The target is an OmpA-like domain-containing protein from Gammaproteobacteria, and the sequence used may be just one domain of it. Its binding site spanned the side of a helix, the strand that ends the chain, and a nearby loop. The binder was an antibody Fv. Every structure and binding outcome here was predicted by computer, and none was measured.

Target sequence: MGEYVLTPDADHQLDEIASTLVDEINNGAKSIIISGHTDIQSFVGVPPAESNQRNWELSQKRATSVAKALSKRGIPITRMITTGYGYSQPVAYGHSEVAWAKNRRVEIEVE

Starting design: VH: EVQLVESGGGLMRPGGSLKLSCAASGFRLSLRRMSWVRQTPEKRLEWVAYIGLFPSNKYYADTEKGRFTISRDNAKNTLYLQLSSLKIEDTAMYYCVRRPRPLKGNYYWGQGTSVTVSS VL: DIKMTQSPSSMYASLGERVTFTCKASQDVGGSLSWFQQRPGKSPKTLIYRTSNLADGVPSRFSGSGSGQDYSLTISSLEYEDMGVYFCLQNSYAPRTFGGGTKLELK

Structure prediction before any mutation:
């Protein structure tokens, strides 16, 4: 199986979000924007530019995984836009796991 | 029409707790990124708290140091800010704020609720 | 945190005058800068977003410009209802930070 398997907590949150998003699409919402983010940690043994690129790719994969999970819950792929930001948009600073965990996230917006 | 109405402010002693409410109408609160912003007596605007569409996406200004909790009740279309261990520095007008949609720029602000912390 | 420095801190101007406020960021904010007006006794209201876009319902006498670290708000012809405090906000980096404000008073 190549499918993403969600934890029960993530699955519950996605069920609630998807239900609300389906209603909003039926009421005329235009698009759903899914943004992925990473923490500021560099990949060991790689140049800074390559580390930035790998973080961007990871952030895009996070956004795509959420989009795929929403698609399975009835959200049309044509209404979803995925975007990766790498670590360019932190919500927490510092060299701690608490800060890094907050930055490893996905955000959803409705147009 | 978008409306945000804050309530629950008051006069408190240091160390006290207070729960602010923000009743939203004209939109589904669960579909918007929401924040609390406060305005100090010196008129400075300070971001306090944020909640995204995922309930687990909650973030706070470093100055609150774990004393505040943002939450929402989607069924009541109401946003909350729990203030704990209040300090004199928390004296401010607290605004409930809806952040802009991706392609627009308008923030929607309530009228605010006043919190005064004094000995 | 990105510091937003507004100049001047206050000013007096006459009806019909052209006025300009400035806002300087401590680093490049990539044009993700909004301007707010707070009339006396009211909550803030969005005027400009992403440097130069006029928010819905805002009169065309307001305009914004700038890039990088340096941004301005201009009122082409001051009107009585323009009294209040003007704030800038950078929305490029968390935490989102406000400038200290510019108070505009009529002569």
């Amino acid at each position: 199986m190549g499918e993403y398997v969600l934890t029960p907590d993530a699955d519950h949150q996605l069920d609630e979000i998807a239900s609300t998003l389906v209603d909003e699409i039926n009421n005329g919402a235009k698009s759903i924007i899914i943004s992925g983010h990473t923490d500021i940690q560099s990949f060991v043994g790689v140049p800074p530019a390559e580390s930035n690129q790998r973080n961007w790719e990871l952030s895009q994969k996070r956004a795509t995984s959420v989009a795929k999970a929403l698609s399975k819950r009835g959200i049309p792929i044509t209404r979803m836009i995925t975007t990766g930001y790498g670590y360019s948009q932190p919500v927490a600073y510092g060299h701690s796991e608490v800060a890094w965990a907050k930055n490893r996230r996905v955000e959803i917006e409705v147009e | 029409e978008v409306q945000l109405v804050e309530s629950g402010g008051g006069l408190m002693r240091p160390g006290g707790s207070l729960k602010l409410s923000c009743a939203a109408s004209g939109f589904r609160l669960s579909l918007r990124r929401m924040s609390w912003v406060r305005q100090t007596p010196e008129k400075r605007l300070e971001w306090v708290a944020y909640i995204g569409l995922f309930p687990s996406n909650k973030y706070y200004a470093d100055t609150e140091k774990g004393r505040f909790t943002i939450s929402r009740d989607n069924a009541k279309n109401t946003l909350y800010l729990q203030l704990s261990s209040l300090k004199i520095e928390d004296t401010a007008m607290y605004y409930c704020v809806r952040r802009p949609r991706p392609l627009k720029g308008n923030y929607y602000w309530g009228q605010g609720t006043s919190v005064t912390v004094s000995s | 945190d990105i510091k937003m420095t507004q100049s001047p801190s206050s000013m007096y101007a006459s009806l019909g005058e052209r006025v300009t406020f400035t806002c300087k960021a401590s680093q490049d904010v990539g044009g993700s800068l909004s301007w707010f007006q707070q009339r006396p006794g009211k909550s803030p209201k969005t005027l400009i977003y992403r440097t130069s876009n006029l928010a819905d319902g805002v009169p065309s006498r307001f305009s914004g410009s700038g890039s990088g670290q340096d941004y301005s708000l201009t009122i082409s012809s001051l009107e009585y209802e323009d009294m209040g405090v003007y704030f800038c906000l950078q929305n490029s980096y968390a935490p989102r930070t406000f400038g200290g404000g510019t108070k505009l008073e009529l002569k």

Numbering runs sequentially along each chain. Antibody residues are marked VH or VL, and unmarked numbered residues belong to the target.

The first step changed VH arginine 101 to threonine and VL serine 32 to tryptophan. The arginine, in CDR-H3, lay against Glu111, while the serine had no steady contact. The pair was predicted to impair binding severely, and it was dropped. The antibody could no longer be placed reliably on the target. A bulky tryptophan may have been hard to accommodate, but this step could not separate the swaps.

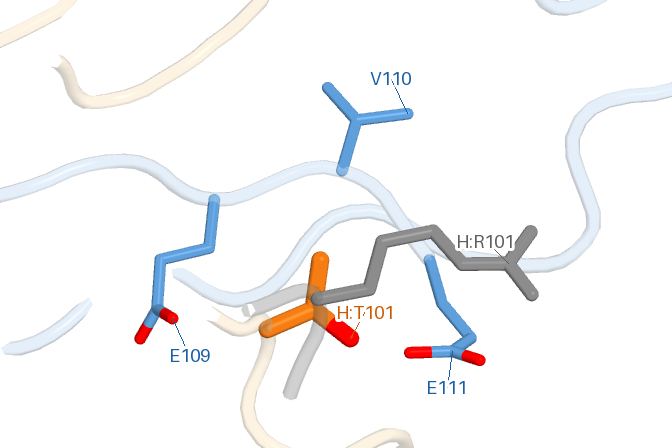
VH arginine 101 to threonine, overlaid on the earlier design's pose near Glu109, Val110 and Glu111, with the old side chain gray, the new one orange and target residues blue. Here and below, any dashes link polar atoms that lie close in one sampled model; the text goes by what most predictions agree on, which may be fewer bonds.

Next came VH asparagine 57 to valine and VH arginine 101 to glutamate. The asparagine, in CDR-H2, hydrogen-bonded to Glu107 and the Val106 backbone, and the arginine rested against Glu111. This was a far poorer predicted binder, with no dependable pose. Valine's side chain cannot form hydrogen bonds, and glutamate brought negative charge to an acidic strand, so either could have been responsible.

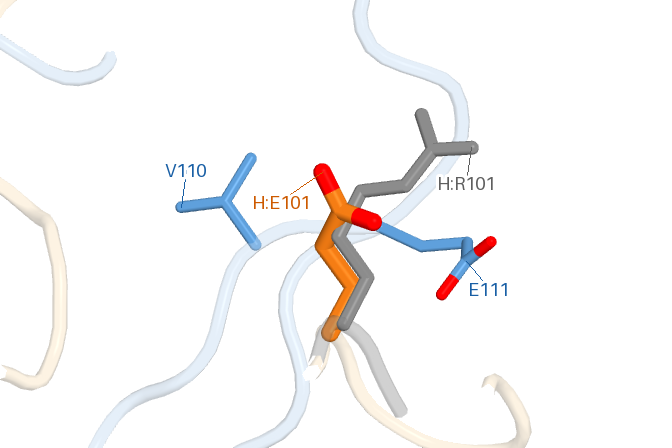
VH arginine 101 to glutamate, overlaid on the earlier design's pose beside Val110 and Glu111.

The third step took VH tyrosine 59 to threonine and VH proline 100 to leucine. The tyrosine covered Val91 and Arg105, whereas the proline only grazed Glu109. Predicted binding was badly impaired, and the modelled complex became uncertain. Threonine may have been too short to replace the ring, or CDR-H3 may have needed proline's rigidity.

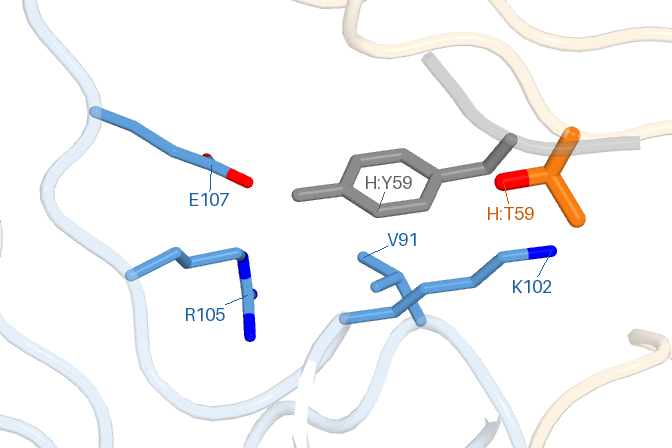
VH tyrosine 59 to threonine, with Val91, Lys102, Arg105 and Glu107.

Within CDR-H2, VH leucine 53 to valine was paired with VH serine 56 to asparagine. The leucine touched Ile108, and the serine hydrogen-bonded to Gln13. The result was a poorer predicted binder and was set aside. The valine met Ile17 and Ile108, the asparagine made a backbone hydrogen bond with Gln13, and VH Phe54 reached Val66. These added contacts did not explain the decline.

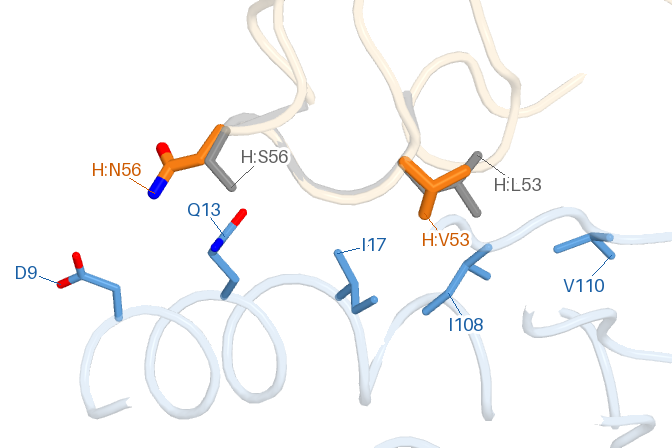
VH leucine 53 to valine and serine 56 to asparagine, among Asp9, Gln13, Ile17, Ile108 and Val110.

The following step combined VH proline 100 to threonine with VL alanine 94 to proline. The original proline brushed Glu109, and the alanine, in CDR-L3, made a backbone hydrogen bond with the target's Tyr93. Together they were predicted to impair binding greatly, leaving no trustworthy pose. Removing one proline and adding another could have reshaped either loop.

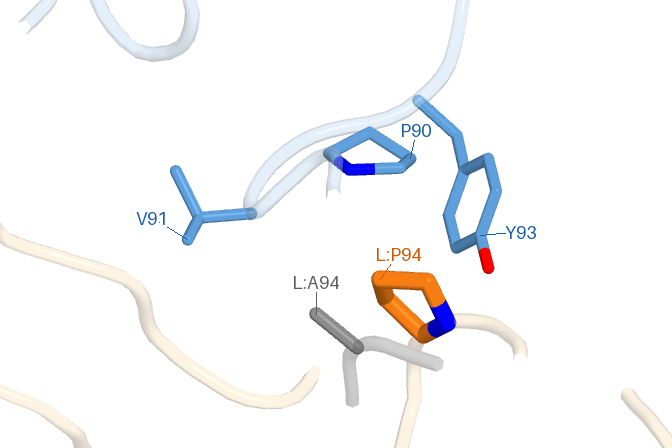
VL alanine 94 to proline, beside the target's Pro90, Val91 and Tyr93.

Still on the starting design, VH leucine 31 to valine came with VL serine 92 to asparagine. The leucine, in CDR-H1, leaned on Thr20 and Glu24 of the helix, and the serine skimmed Gln89. This pair was predicted to improve binding and became the best design so far. Valine kept the helix contacts, the asparagine gained a backbone hydrogen bond with Gln89, and VH Phe54 reached Val66. A firmer hold on the target's loop may have helped, though neither swap was tested alone.

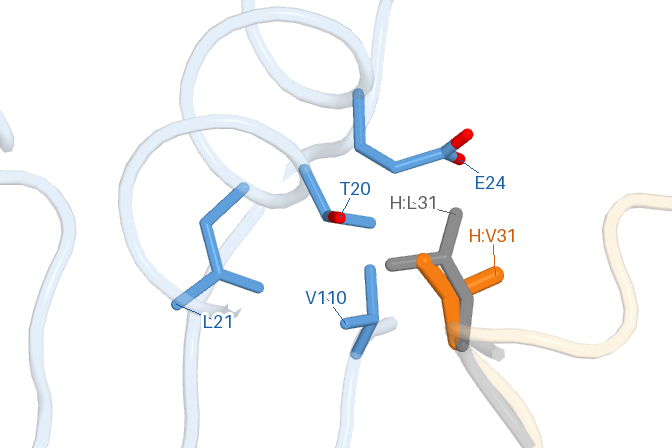
VH leucine 31 to valine, with Thr20, Leu21, Glu24 and Val110.

On that background, the next swaps were VH phenylalanine 54 to leucine and VH arginine 101 to threonine. The phenylalanine sat among Gln13, Leu14, Ile17, Val66, Val106 and Ile108, and the arginine lay along Glu111. The variant was a better predicted binder, so both swaps were carried forward. Leucine kept only Gln13 and Ile108, but VH Leu53 gained Ile17 and Glu109, and VH Val31 gained Val110. The threonine hydrogen-bonded to Glu111, which VH Pro102 stopped touching. The smaller side chains may have let their neighbours settle against the strand. In hindsight, VL Trp32 was the likelier problem in the first step, although the background differed.

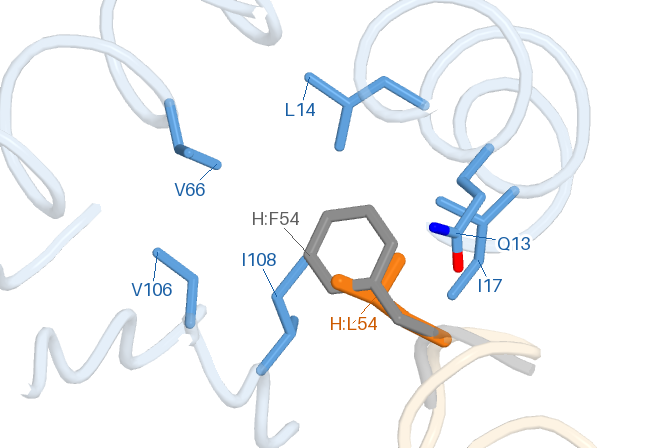
VH phenylalanine 54 to leucine, among Gln13, Leu14, Ile17, Val66, Val106 and Ile108.

VH leucine 54 to tyrosine was then tried with VH proline 55 to alanine. Both old residues touched Gln13, and the leucine also met Ile108. The swaps were predicted to impair binding sharply, and no convincing pose emerged. Since phenylalanine had fitted here, tyrosine's hydroxyl may have suited the greasy patch poorly, though the lost proline could also have mattered.

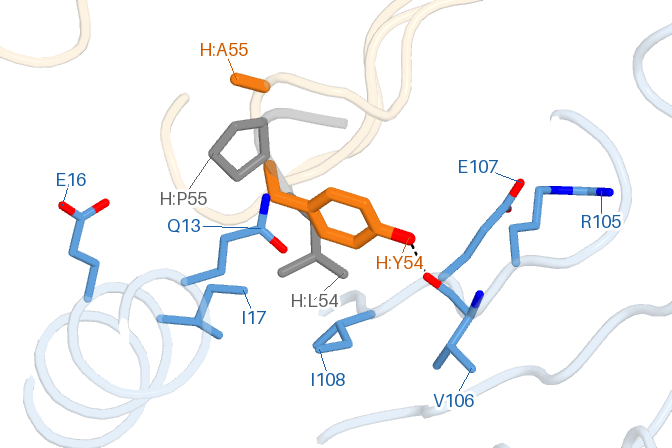
VH leucine 54 to tyrosine and proline 55 to alanine, with Gln13, Glu16, Ile17 and Arg105 through Ile108.

Another step took VH leucine 54 to asparagine and VH asparagine 57 to histidine. The leucine bridged Gln13 and Ile108, while the asparagine bonded to the Val106 backbone and lay against Glu107. A much poorer predicted binder resulted, again without a reliable placement. A polar amide may have been unwelcome beside Ile108, and histidine may have missed the backbone bond.

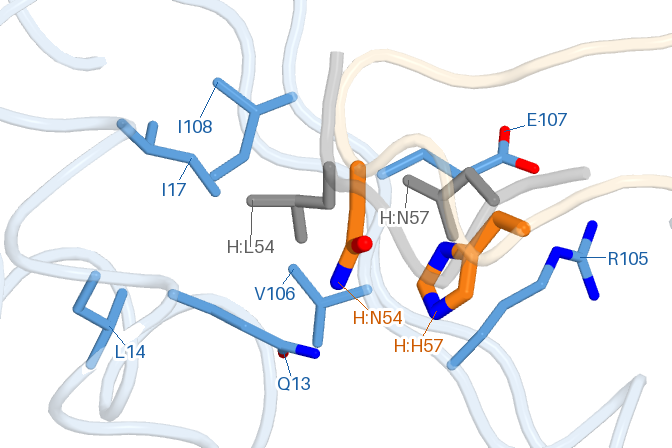
VH leucine 54 to asparagine and asparagine 57 to histidine, with Gln13, Leu14, Ile17 and Arg105 through Ile108.

VH serine 56 to threonine and VH asparagine 57 to glutamine followed. The serine bonded to Gln13 through backbone and side chain, and the asparagine held the Val106 backbone. These conservative swaps were predicted to impair binding heavily, and the pose became unreliable. Every replacement of VH Asn57 had now fared this way, suggesting that its exact reach mattered, though each came with another swap.

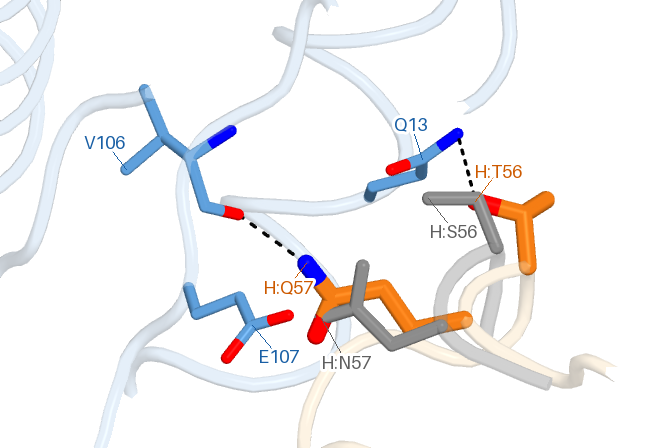
VH asparagine 57 to glutamine and serine 56 to threonine, near Gln13, Val106 and Glu107.

The next step joined VH proline 55 to asparagine with VH leucine 103 to threonine. The proline touched Gln13, and the leucine lay against Glu111 with a backbone hydrogen bond. Predicted binding was essentially unchanged, and neither swap was kept. The asparagine made a backbone bond with Gln13, and the threonine added a side-chain bond to Glu111. VH Pro102 regained Glu111, while VL Ala94 lost touch with Val91. The new bonds may only have replaced bonds to water.

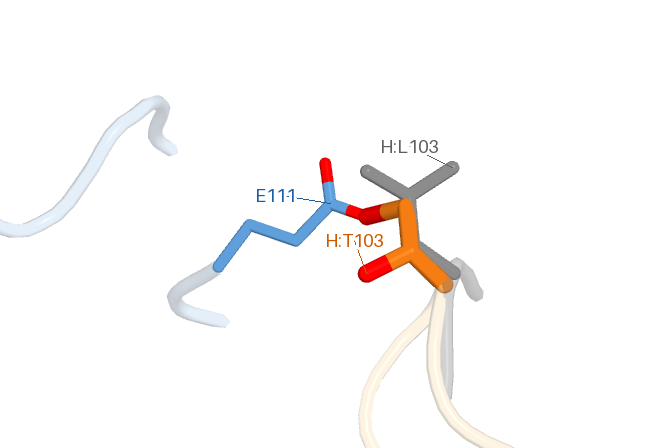
VH leucine 103 to threonine, beside Glu111.

Then came VH tyrosine 50 to serine and VL tyrosine 93 to phenylalanine. The VH tyrosine hydrogen-bonded to Glu107, and the VL one brushed the target's Ser88 and Tyr93. This was about as good a predicted binder, so the best design so far stood. Neither new residue made steady contact, but VH Tyr59 picked up a bond to Glu107, perhaps compensating.

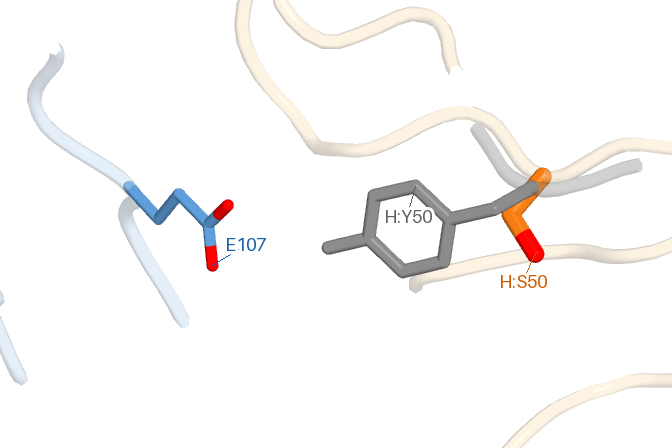
VH tyrosine 50 to serine, beside Glu107.

VH tyrosine 50 to lysine was next, alongside VL proline 95 to isoleucine. The tyrosine pressed against and bonded to Glu107, and the proline only grazed the target's Tyr93. The pair was predicted to improve binding and was adopted. The isoleucine nestled against the target's Val91 and Tyr93, and VL Ala94 moved its backbone bond from that tyrosine to Gln89. The lysine merely brushed Val91, with no salt bridge to Glu107. Nonpolar contact with the loop was thus a plausible source of the gain, though the swaps were not separated.

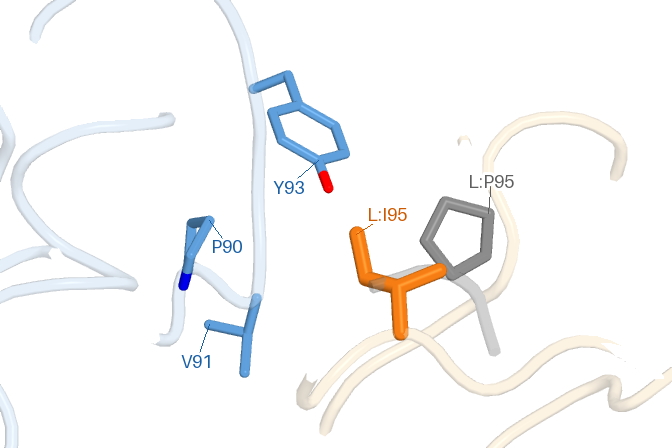
VL proline 95 to isoleucine, with the target's Pro90, Val91 and Tyr93.

From there, VH leucine 103 to isoleucine was combined with VL tyrosine 93 to phenylalanine. The leucine touched Lys30 and Glu111, and the tyrosine skimmed Ser88 and Gln89. Predicted binding hardly moved, and the swaps were left behind. Isoleucine lost Lys30 but kept the backbone bond with Glu111, while phenylalanine skimmed the same residues. A backbone bond depends little on the side chain, which may explain the tolerance at VH 103.

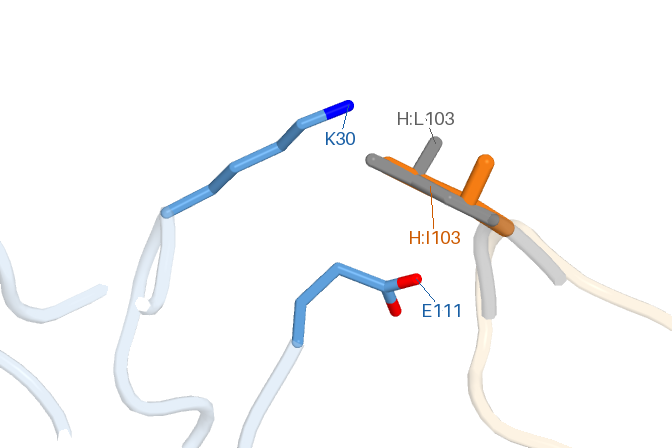
VH leucine 103 to isoleucine, with Lys30 and Glu111.

A further step made VH arginine 28 to tyrosine and VH tyrosine 59 to valine. The arginine formed a salt bridge with Asp23 and touched Thr20, and the tyrosine spanned Val91 and Arg105. The variant was a poorer predicted binder. The new tyrosine only brushed Glu24, valine reached Val91 but not Arg105, and VH Leu53 lost Ile17. Both the missing charge and the shorter side chain could have contributed.

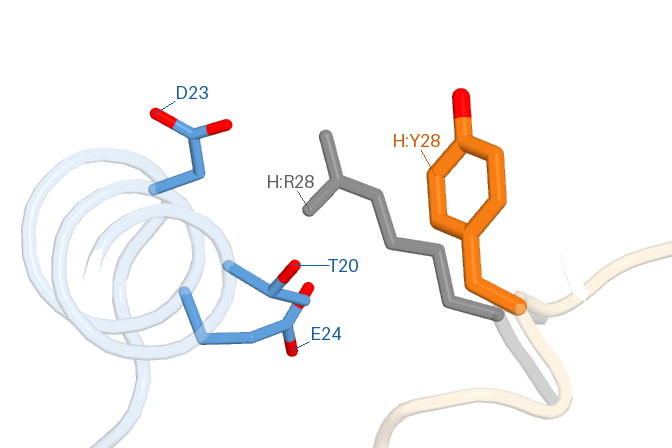
VH arginine 28 to tyrosine, with Thr20, Asp23 and Glu24.

VH arginine 28 to alanine then accompanied VH leucine 53 to methionine. The arginine paired with Asp23, and the leucine touched Ile17, Ile108 and Glu109. These swaps were predicted to impair binding substantially. Alanine just grazed Glu24, while methionine left Glu109 and extended to Thr20 and Leu21. VH Arg33 gained a salt bridge with Glu107, but VH Pro102 lost Glu109 and VL Ala94 lost its Gln89 bond. The missing Asp23 salt bridge was again a suspect, and methionine may have shifted the fit.

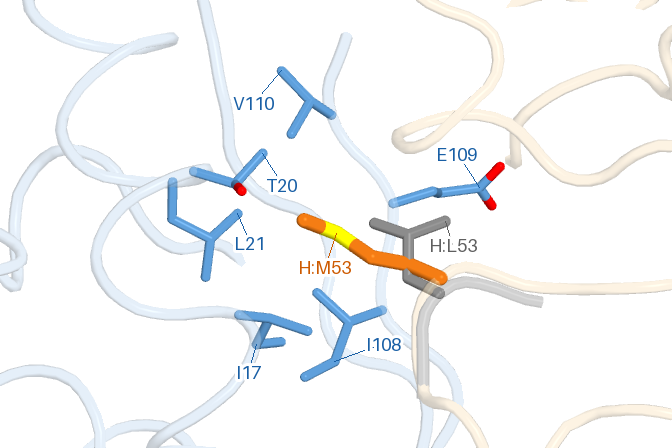
VH leucine 53 to methionine, among Ile17, Thr20, Leu21, Ile108, Glu109 and Val110.

VH serine 30 to glutamine was tried with VH lysine 104 to arginine. The serine lightly touched Ile17 and Thr20, and the lysine brushed Glu111. Predicted binding stayed about level, so neither was kept. Glutamine settled against both helix residues and hydrogen-bonded to Thr20, while arginine remained peripheral. Ordering a flexible side chain may have offset the added contact.

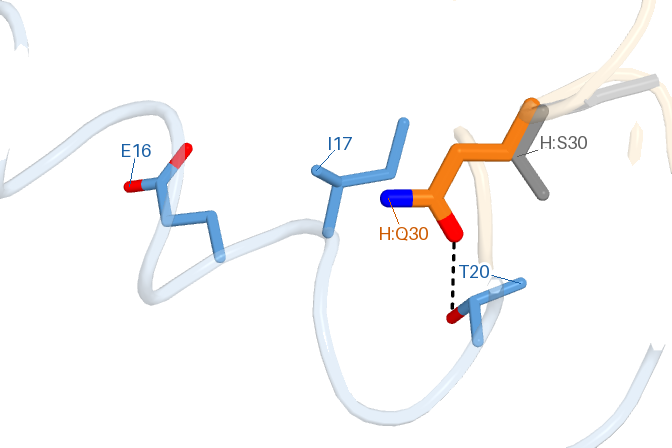
VH serine 30 to glutamine, with Glu16, Ile17 and Thr20.

The best design overall carried VH Val31, Lys50, Leu54 and Thr101, with VL Asn92 and Ile95. It was a far better predicted binder than the start, and its interface was modelled with confidence.

Final design: VH: EVQLVESGGGLMRPGGSLKLSCAASGFRLSVRRMSWVRQTPEKRLEWVAKIGLLPSNKYYADTEKGRFTISRDNAKNTLYLQLSSLKIEDTAMYYCVRRPTPLKGNYYWGQGTSVTVSS VL: DIKMTQSPSSMYASLGERVTFTCKASQDVGGSLSWFQQRPGKSPKTLIYRTSNLADGVPSRFSGSGSGQDYSLTISSLEYEDMGVYFCLQNNYAIRTFGGGTKLELK

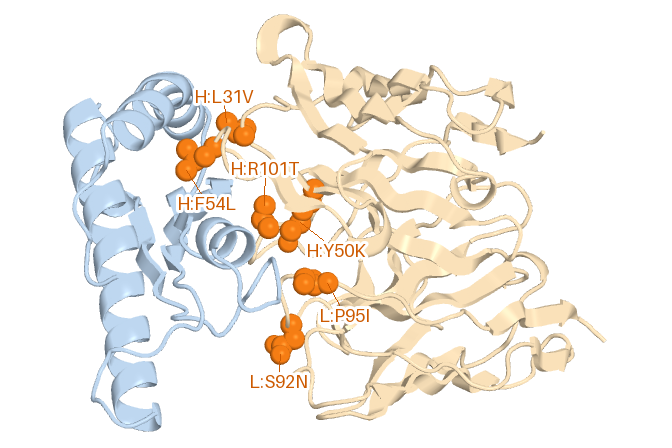
The whole final complex, with the target pale blue, the binder pale orange and side chains that differ from the start as orange spheres.

For this target, the predictions favored compact nonpolar side chains at VH 31, 53 and 54, covering the helix and strand around Ile17, Thr20, Ile108 and Val110. They favored arginines at VH 28 and 33 to pair with Asp23 and Glu109. Hydrogen bonds ran from VH Asn57 and Arg32 to the strand's backbone, from VH Ser56 to Gln13, and from VH Thr101 and the VH 103 backbone to Glu111. At the target's loop, they favored VH Tyr59 and VL Ile95 against Val91, with backbone bonds between CDR-L3 and Gln89.

Because swaps came in pairs, the cautions are inferences. The predictions argued against replacing VH Arg28, Asn57 or Pro100, shortening VH Tyr59, or putting a polar group at VH 54. Glutamate at VH 101, tryptophan at VL 32 and proline at VL 94 were also suspect. Extra contacts alone did not reliably make a better predicted binder.